# A helical minibinder against a Rhizobium DUF3558 protein

The binder covers a face of this Rhizobium DUF3558 domain-containing protein made of beta strands, the loops beside them and a helical edge. A tryptophan, a methionine and a proline form a nonpolar patch there, with acidic and basic side chains nearby.

Target sequence: MALGKQLVSAAVAAFMGGVAHAADGPFGVSMGENPDTVGCKPTEIAGVYRCATLPKPHSAFEFYAVKSTPETGICWVKGIGTDIDTNAAGSSIRSKVDELGEQIALTYGKSEHDDWLMPGSIWSDYEDWMMGLLKDERIYAYKWSDPAKNALVLVYLSASASNSTTAYPVVEFSFSNKAKCDELIKKQEAGSF

Starting binder, 63 residues in three helices: MEPTEEEREAFKAAYKFFYELKKNDPNFTEEEFLKAKERFIELFPKLTKEVDAFMDAFYYKHF

Predicted complex (target, then binder):
Amino acid sequence: MALGKQLVSAAVAAFMGGVAHAADGPFGVSMGENPDTVGCKPTEIAGVYRCATLPKPHSAFEFYAVKSTPETGICWVKGIGTDIDTNAAGSSIRSKVDELGEQIALTYGKSEHDDWLMPGSIWSDYEDWMMGLLKDERIYAYKWSDPAKNALVLVYLSASASNSTTAYPVVEFSFSNKAKCDELIKKQEAGSF
Amino acid sequence: MEPTEEEREAFKAAYKFFYELKKNDPNFTEEEFLKAKERFIELFPKLTKEVDAFMDAFYYKHF
Repeated sequence: MALGKQLVSAAVAAFMGGVAHAADGPFGVSMGENPDTVGCKPTEIAGVYRCATLPKPHSAFEFYAVKSTPETGICWVKGIGTDIDTNAAGSSIRSKVDELGEQIALTYGKSEHDDWLMPGSIWSDYEDWMMGLLKDERIYAYKWSDPAKNALVLVYLSASASNSTTAYPVVEFSFSNKAKCDELIKKQEAGSF
Repeated sequence: MEPTEEEREAFKAAYKFFYELKKNDPNFTEEEFLKAKERFIELFPKLTKEVDAFMDAFYYKHF
């Protein structure tokens, strides 16, 4: 009688403790994994794989990409956000990026926030915000330059515009093997000649 | 020190030229990008934070 109640309590505690995993990478992807094992398919771009989902997807993202070589395994992960309708001042996309930034900060700590209009831009009025984003004259982003977990060297969360009233979040995770990965892809492309 | 309007316009012109030239260049390397970023910092010392932000945004969008 008493052992059954204790076992139930211990099982619940063990189950709850098993959910937190400090070694898990972004979207459930670790540095060096094989794109096939996480469900990604090759694209026409050397080393780049498209993924409809990943082991731990997030509802803000429509699809994903990873970069990989046979020697490095996965070296980079990208989430492409679902389009969001927003006003000319970008209120909805700014709120979405801020919300995602707070969620990412739970794992990677404090970020640097980049909120810049290009010097000399004509899109300087309050209701020019989305035009600035669309023309690549505005930056709205959060950056982790030393995330110090999961073998990452960079996390970058930003807003992108599809048109003047539609935007989406984009997030990138660069692993410590990214530079080697990029070098190897370049060598493989050059080997075709 | 605040940049002059002439310095702001010069940055905009230089960055847009760089952007259009390099956004679809398959031969543009990370080493060349870092050199370009260093040159932007040298040319626009009153705008170092803006150079960092816009050059980094280019890198993450196109690499």

All structures and outcomes here come from computational prediction, and none is measured. Each round edits the current lead, the best design so far, and is compared with it.

## Around the target's Trp116–Gly120 stretch

Round 1 applies p.Phe11Ile + p.Ala53Leu to the starting design. The binder's Phe11, in helix 1, rests against target Met118 and Pro119, and its Ala53, in helix 3, meets target Trp116. The variant ranks far lower. The binder adopts another pose, where neither new residue keeps a lasting contact. Losing the ring or crowding Trp116 could each be responsible.

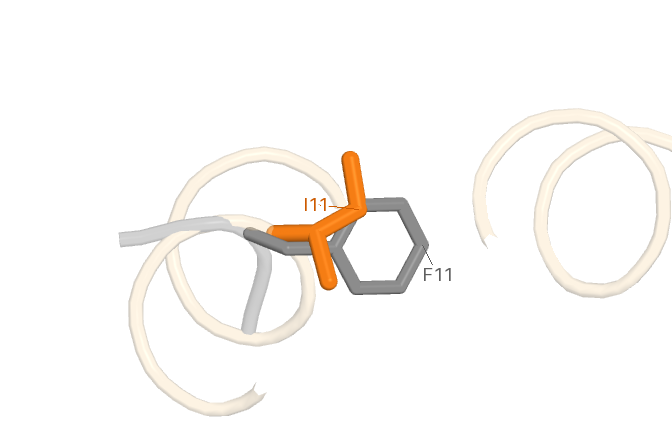
The p.Phe11Ile site, with the old binder laid onto the new pose and no target residue near enough to draw; close-ups show old side chains gray, new ones orange and target residues blue. Each close-up shows one of several predicted models, with close polar atoms joined by dashes; the description keeps to bonds found in a majority of the models.

Round 2 brings p.Tyr15His + p.Thr29Gln. Binder Tyr15, in helix 1, lies against target Met118, while Thr29, in a loop, touches target Lys186. The modelled interface deteriorates sharply. No reliable placement emerges, so there are no new contacts to read. A smaller, more polar ring may cover methionine poorly, though the loop edit could also matter.

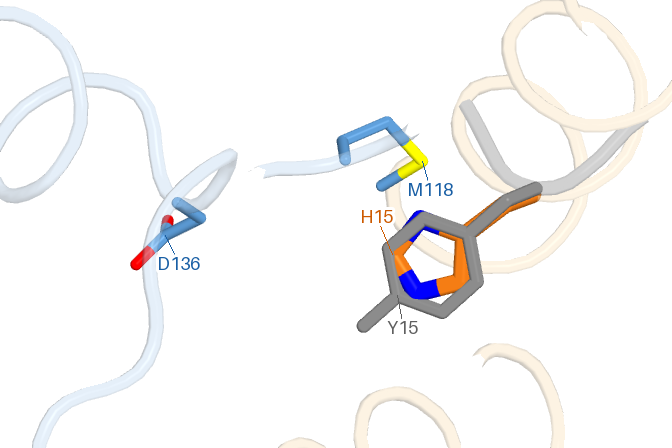
The p.Tyr15His edit with target Met118 and Asp136.

Round 3 combines p.Phe11Ser + p.Tyr60Phe. Phe11 covers target Met118 and Pro119, and Tyr60, late in helix 3, leans on target Leu154 and Tyr156. This design comes out far behind in the prediction, with its position uncertain. Serine gives up a whole nonpolar ring, plausibly a greater loss than the hydroxyl at 60.

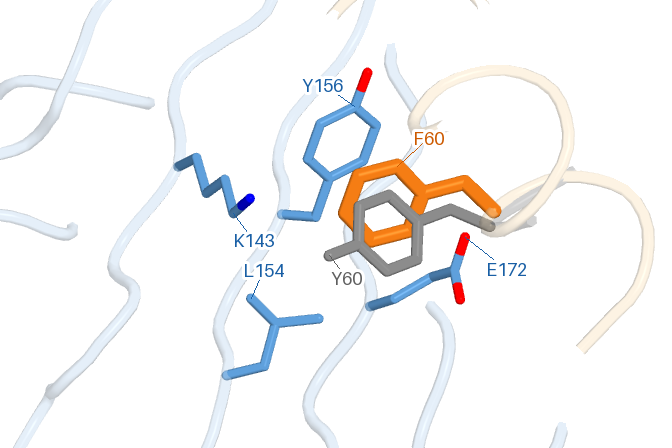
The p.Tyr60Phe edit, laid onto the earlier pose, with target Lys143, Leu154, Tyr156 and Glu172.

Round 4 makes p.Arg8Lys + p.Lys12Arg + p.Glu50Pro. In helix 1, Arg8 touches target Pro119, and Lys12 lies along Met118 and Gly120, hydrogen-bonding to the glycine's backbone. Glu50, in helix 3, meets target Trp116 and Pro119. The combination is predicted to improve binding and becomes the current lead.

Lys8 and Pro50 keep their predecessors' partners. Arg12 loses the backbone bond but reaches target Glu137 for a salt bridge, and binder Lys16 gains a hydrogen bond to the backbone of target Lys135. The new charge pair may help, as may a nonpolar proline replacing an acid beside Trp116.

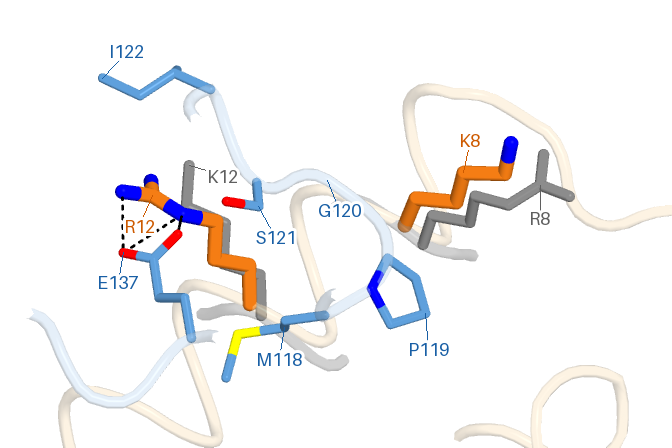
The p.Lys12Arg and p.Arg8Lys edits with target Met118, Pro119, Gly120, Ser121, Ile122 and Glu137.

Round 5 tests p.Tyr15Phe + p.Leu47Arg. Tyr15 contacts target Met118, and Leu47, in the loop before helix 3, contacts target Pro119. The result ranks much lower. Phe15 leaves Met118 and only grazes Lys135, Asp136 and Glu137, while Arg47 finds no stable partner. Binder Ala53 and Asp56 approach target Asp114, the latter bringing like charges together. Reduced cover of the nonpolar patch is a likely cost.

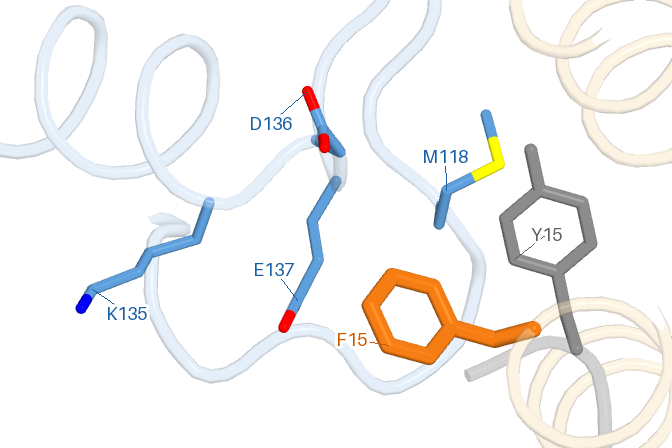
The p.Tyr15Phe edit with target Met118, Lys135, Asp136 and Glu137.

## The acidic loop and the strand face

Round 6 introduces p.Lys16Gln + p.Tyr19His + p.Tyr60Leu. In helix 1, Lys16 pairs with target Glu137 and bonds to the Lys135 backbone, and Tyr19 hydrogen-bonds to target Asp136. Tyr60 lies across target Lys143, Leu154 and Tyr156. The edits are predicted to impair binding severely.

Gln16 keeps only a hydrogen bond to Glu137, His19 preserves the Asp136 contacts, and Leu60 exchanges Lys143 for Glu172. The lost salt bridge may contribute, but these modest changes do not readily explain so large a drop.

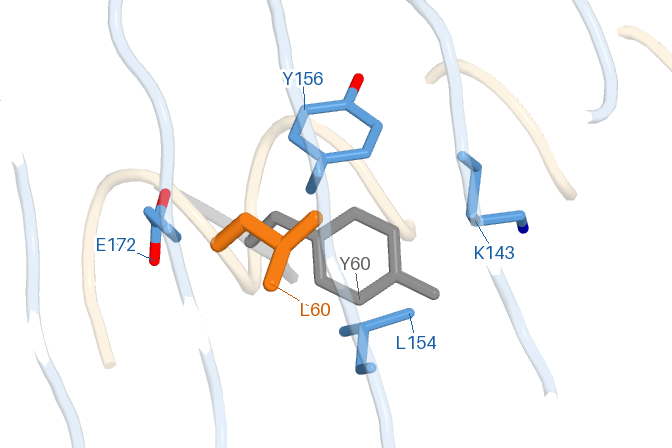
The p.Tyr60Leu edit with target Lys143, Leu154, Tyr156 and Glu172.

Round 7 pairs p.Ala57Gly + p.Tyr60Met, both in helix 3. Ala57 sits against target Ile139, and Tyr60 against target Lys143, Leu154 and Tyr156. The variant comes out ahead in the prediction, and both edits carry forward.

Gly57 just brushes Ile139 and Tyr156, while Met60 meets Leu154, Tyr156 and Glu172. Binder Ala53 gains contact with target Asp114, and Arg12 stops packing against Glu137 but keeps the salt bridge. Removing the methyl at 57 may let the helix settle closer to the strands, with flexible methionine adapting.

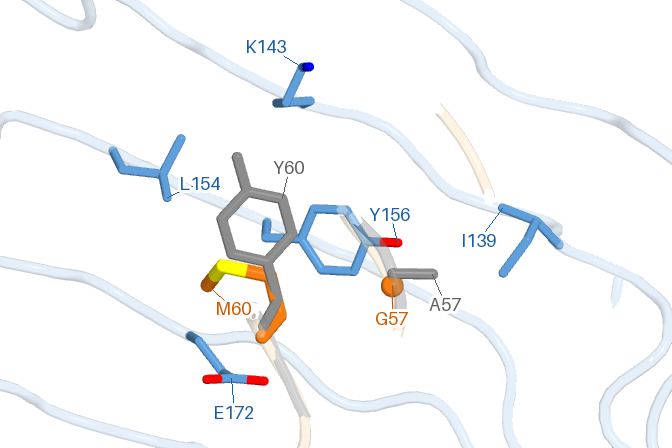
The p.Tyr60Met and p.Ala57Gly edits with target Ile139, Lys143, Leu154, Tyr156 and Glu172.

## Both sides of the Met118–Pro119 loop

Round 8 applies p.Arg12Leu + p.Leu47Gln. Binder Arg12 runs along target Met118 and Gly120 and pairs with Glu137, while Leu47 touches target Pro119. The design falls far behind in the prediction, and no dependable pose is found. Leucine cannot pair with an acid, and glutamine is a more polar neighbor for proline, so either edit may hurt.

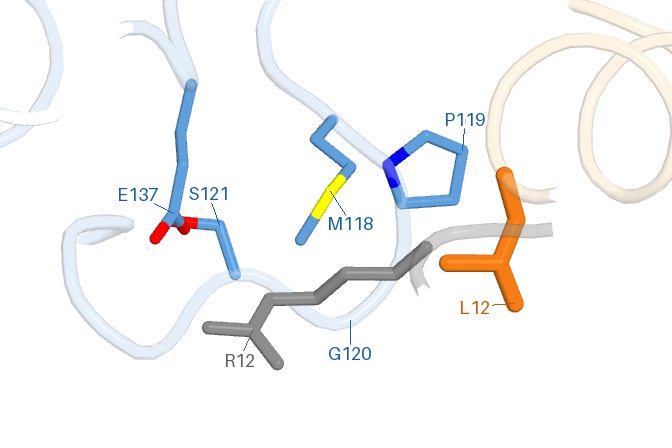
The p.Arg12Leu edit with target Met118, Pro119, Gly120, Ser121 and Glu137.

Round 9 makes p.Arg12Asn + p.Pro50Trp + p.Met60Lys. Arg12 spans target Met118, Gly120 and Glu137, Pro50 sits against Trp116 and Pro119, and Met60 meets Leu154, Tyr156 and Glu172. The modelled interface deteriorates greatly, leaving the binder's placement unresolved. Shortening 12, enlarging 50 and charging 60 are all plausible causes.

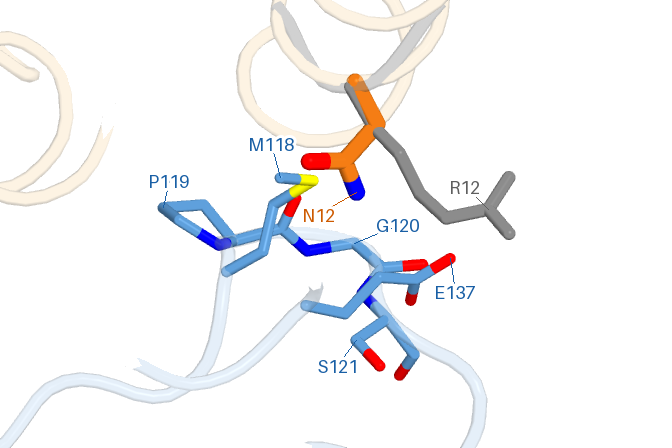
The p.Arg12Asn edit, laid onto the earlier pose, with target Met118, Pro119, Gly120, Ser121 and Glu137.

## Helix 3, the C-terminus and their neighbors

Round 10 combines p.Tyr19Phe + p.Phe63Tyr. Tyr19 hydrogen-bonds to target Asp136, and the binder's terminal Phe63 bonds through its backbone to target Lys67 and Lys178. The variant ranks far lower and cannot be placed with confidence. Phenylalanine lacks the hydroxyl that could bond to Asp136, a possible reason, although the hydroxyl added at 63 is not ruled out.

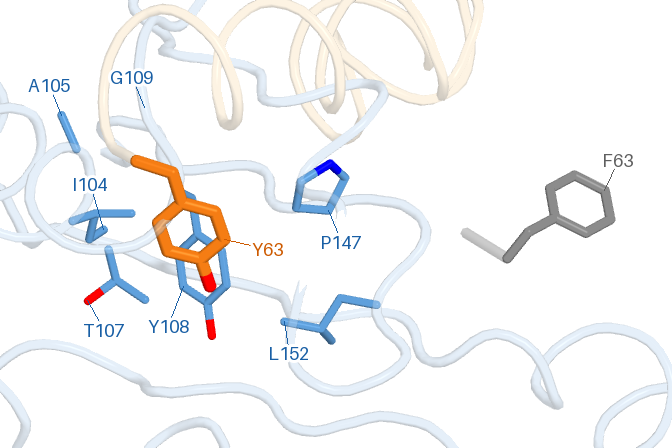
The p.Phe63Tyr edit, laid onto the earlier pose, with target Ile104, Ala105, Thr107, Tyr108, Gly109, Pro147 and Leu152.

Round 11 tests p.Ala53Val + p.Phe54Tyr + p.Gly57Ala. Ala53 touches target Asp114 and Trp116, and Gly57 skims Ile139 and Tyr156. Between them, Phe54 nestles among target Trp116, Leu117, Met118, Glu137, Arg138 and Ile139. A large loss of binding is predicted, with no trustworthy pose. Every edit adds bulk to one helix face, which may prevent a close fit. Ala57 is the starting residue, however, so it seems unlikely to be the sole cause.

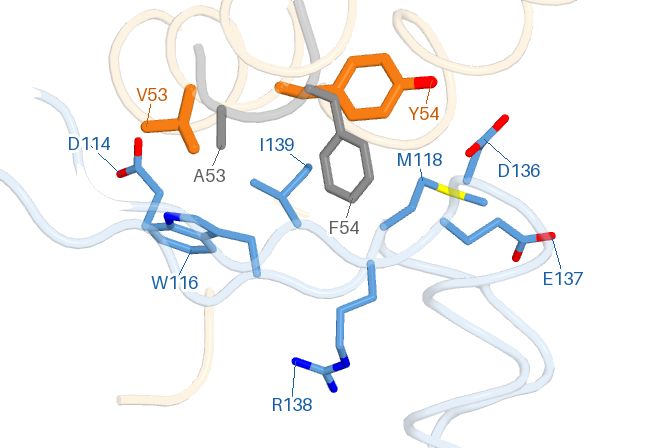
The p.Phe54Tyr and p.Ala53Val edits with target Asp114, Trp116, Met118, Asp136, Glu137, Arg138 and Ile139.

Round 12 brings p.Lys49Arg + p.Met60Lys. Lys49, early in helix 3, lies on target Trp116, and Met60 on target Leu154, Tyr156 and Glu172. This pair comes out well behind in the prediction, a large drop.

Arg49 keeps Trp116 and adds a salt bridge to Asp114, while Lys60 loses Leu154. The pose shifts, separating binder Arg12 from Met118 and Glu137, and Leu47 from Pro119. The new charge pair apparently cannot offset these losses, and lysine may suit the partly nonpolar site at 60 poorly.

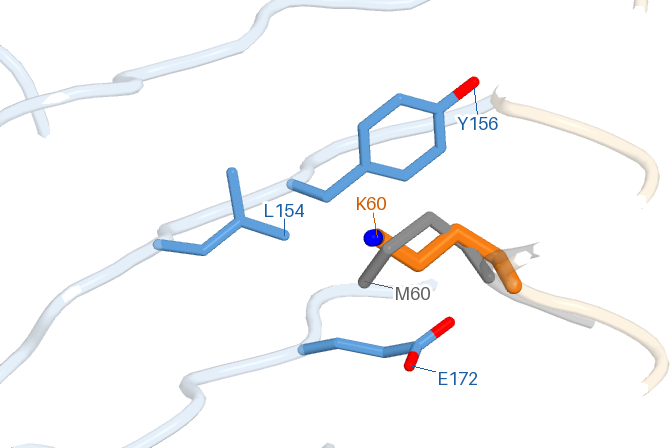
The p.Met60Lys edit with target Leu154, Tyr156 and Glu172.

Round 13 introduces p.Phe11His + p.Pro50Ala + p.Phe63Gln. Phe11 covers target Met118 and Pro119, Pro50 meets Trp116 and Pro119, and the Phe63 backbone bonds to Lys67 and Lys178. The design ranks much lower. His11 retains only Pro119, and Ala50 only Trp116. Gln63 touches target Trp76 and hydrogen-bonds to Glu172 and Lys178, but these peripheral contacts seem not to repay thinner packing on the nonpolar patch.

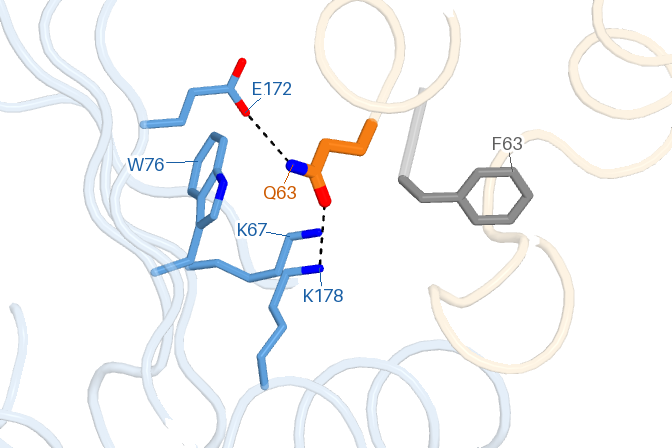
The p.Phe63Gln edit with target Lys67, Trp76, Glu172 and Lys178.

Round 14 makes p.Asp52Glu + p.Met60Tyr. Asp52, in helix 3, has no persistent target partner, while Met60 meets target Leu154, Tyr156 and Glu172. The modelled interface improves, and this design takes over as the current lead.

Glu52 also has no lasting contact. Tyr60 keeps methionine's partners and adds a backbone hydrogen bond to target Lys78. Binder Glu30 and Glu32 form salt bridges with target Lys178 and Lys186, and Thr29 touches Asp182. Meanwhile the binder's Arg12 and Lys61 lose their bridges to Glu137 and Asp136, and Phe63 loses its bond to Lys67. The restored tyrosine, now alongside Gly57, may seat the binder differently, though Glu52 could contribute indirectly.

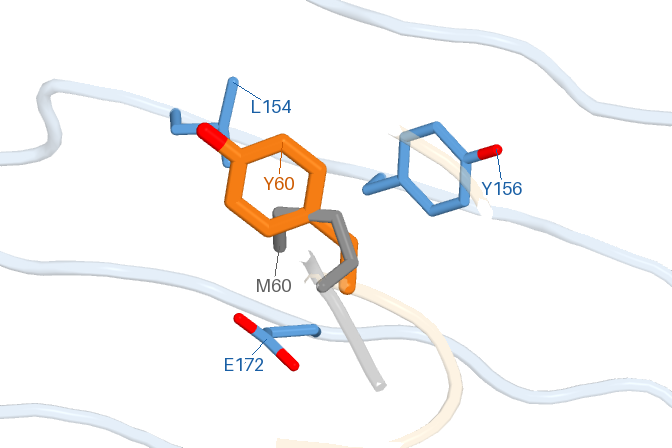
The p.Met60Tyr edit with target Leu154, Tyr156 and Glu172.

## The acids bordering the nonpolar patch

Round 15 pairs p.Lys16His + p.Ala53Lys. Binder Lys16 forms a salt bridge with target Glu137, and Ala53 touches target Asp114, Trp116 and Ile139. The variant ranks about level, so the current lead stays.

His16 lies against Asp136 and Glu137, hydrogen-bonding to the latter. Lys53 keeps Trp116 and forms salt bridges with Glu112 and Asp114. Binder Arg12 and Lys61 regain their bridges, but Phe11 loses Pro119 and Gly57 loses a backbone bond to Tyr156. Gains and losses appear to cancel. Position 53 can evidently accept a long side chain, perhaps because lysine is flexible and complements the nearby acids.

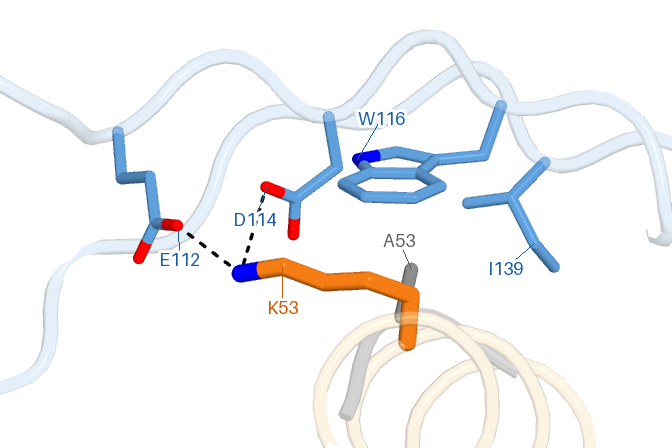
The p.Ala53Lys edit with target Glu112, Asp114, Trp116 and Ile139.

Round 16 applies p.Lys16Glu + p.Ala53Tyr + p.Phe54Ile. Lys16 pairs with target Glu137, Ala53 meets Asp114, Trp116 and Ile139, and Phe54 lies between the Trp116–Met118 and Glu137–Ile139 stretches. These edits are predicted to impair binding greatly.

Glu16 has no steady partner, and Ile54 keeps only Met118. Tyr53 packs against Glu112, Asp114 and Trp116 and hydrogen-bonds to Glu112, while binder Lys61 and His62 engage Asp136. Lost packing at 54 and an acid facing the acidic loop probably outweigh those additions.

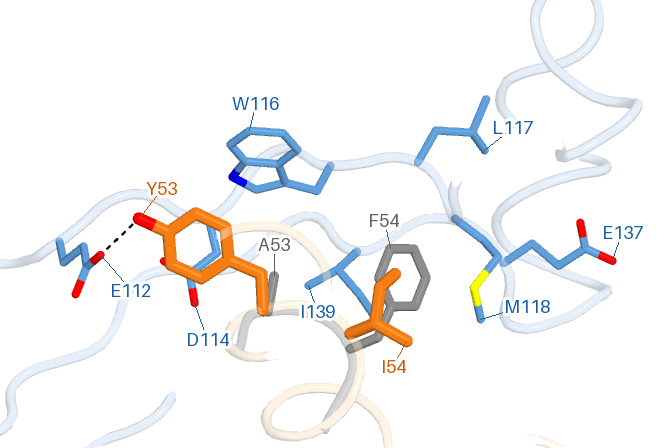
The p.Phe54Ile and p.Ala53Tyr edits with target Glu112, Asp114, Trp116, Leu117, Met118, Glu137 and Ile139.

Round 17 tests p.Leu47Gln + p.Asp56Glu. Leu47 touches target Pro119. Asp56, in helix 3, pairs with target Lys143, rests on Tyr156 and sits near the like charge of Asp114. The variant comes out far behind in the prediction.

Gln47 makes no lasting contact, and Glu56 stays near Lys143 and Asp114 but leaves Tyr156. Binder Pro3 and Glu7 reach Pro119, and Phe58 reaches Asp136. However, Phe54 loses Trp116 and Leu117, and Tyr19 stops packing against Asp136. Either edit may have loosened the central fit.

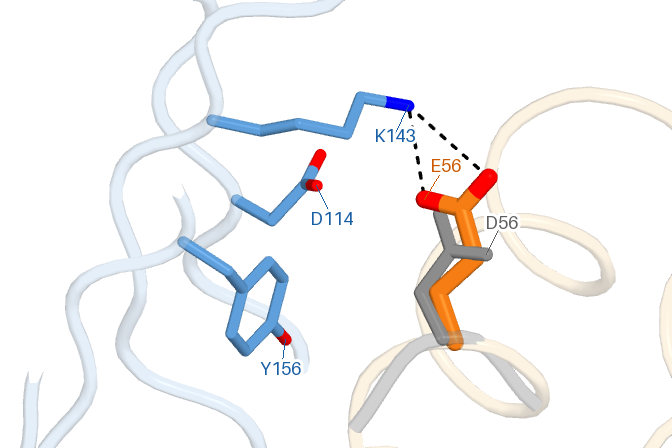
The p.Asp56Glu edit with target Asp114, Lys143 and Tyr156.

## The whole interface

The best design is that of round 14, which differs from the start by p.Arg8Lys + p.Lys12Arg + p.Glu50Pro + p.Asp52Glu + p.Ala57Gly. It ranks far higher than the starting binder, and its predicted interface is confident.

Its sequence: MEPTEEEKEAFRAAYKFFYELKKNDPNFTEEEFLKAKERFIELFPKLTKPVEAFMDGFYYKHF

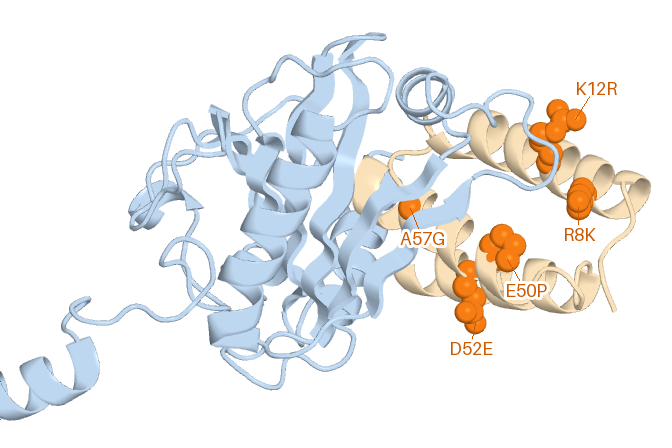
The final complex, with the target pale blue, the binder pale orange and side chains that differ from the start as orange spheres.

Since every round changes several residues, preferences at single positions remain inferences. The predictions favor nonpolar cover of target Trp116, Met118 and Pro119, supplied by binder Phe11, Tyr15, Leu47, Pro50 and especially the widely connected Phe54. Against the strands, they favor glycine at 57, with tyrosine or methionine at 60 facing Leu154 and Tyr156. Position 53 accepts alanine, or lysine reaching toward the target's acids.

Around this center, the favored binder offers Lys16 to target Glu137, with histidine apparently tolerated, and a hydrogen-bonding Tyr19 to Asp136. It keeps a long basic side chain at 12, and sets Asp56, Glu30 and Glu32 opposite target Lys143, Lys178 and Lys186.

The predictions argue against replacing the rings at 11, 15 and 54, and against a polar residue at 47, an acid at 16 or lysine at 60. Above all, they disfavor gaining polar contacts at the rim at the expense of packing in the center.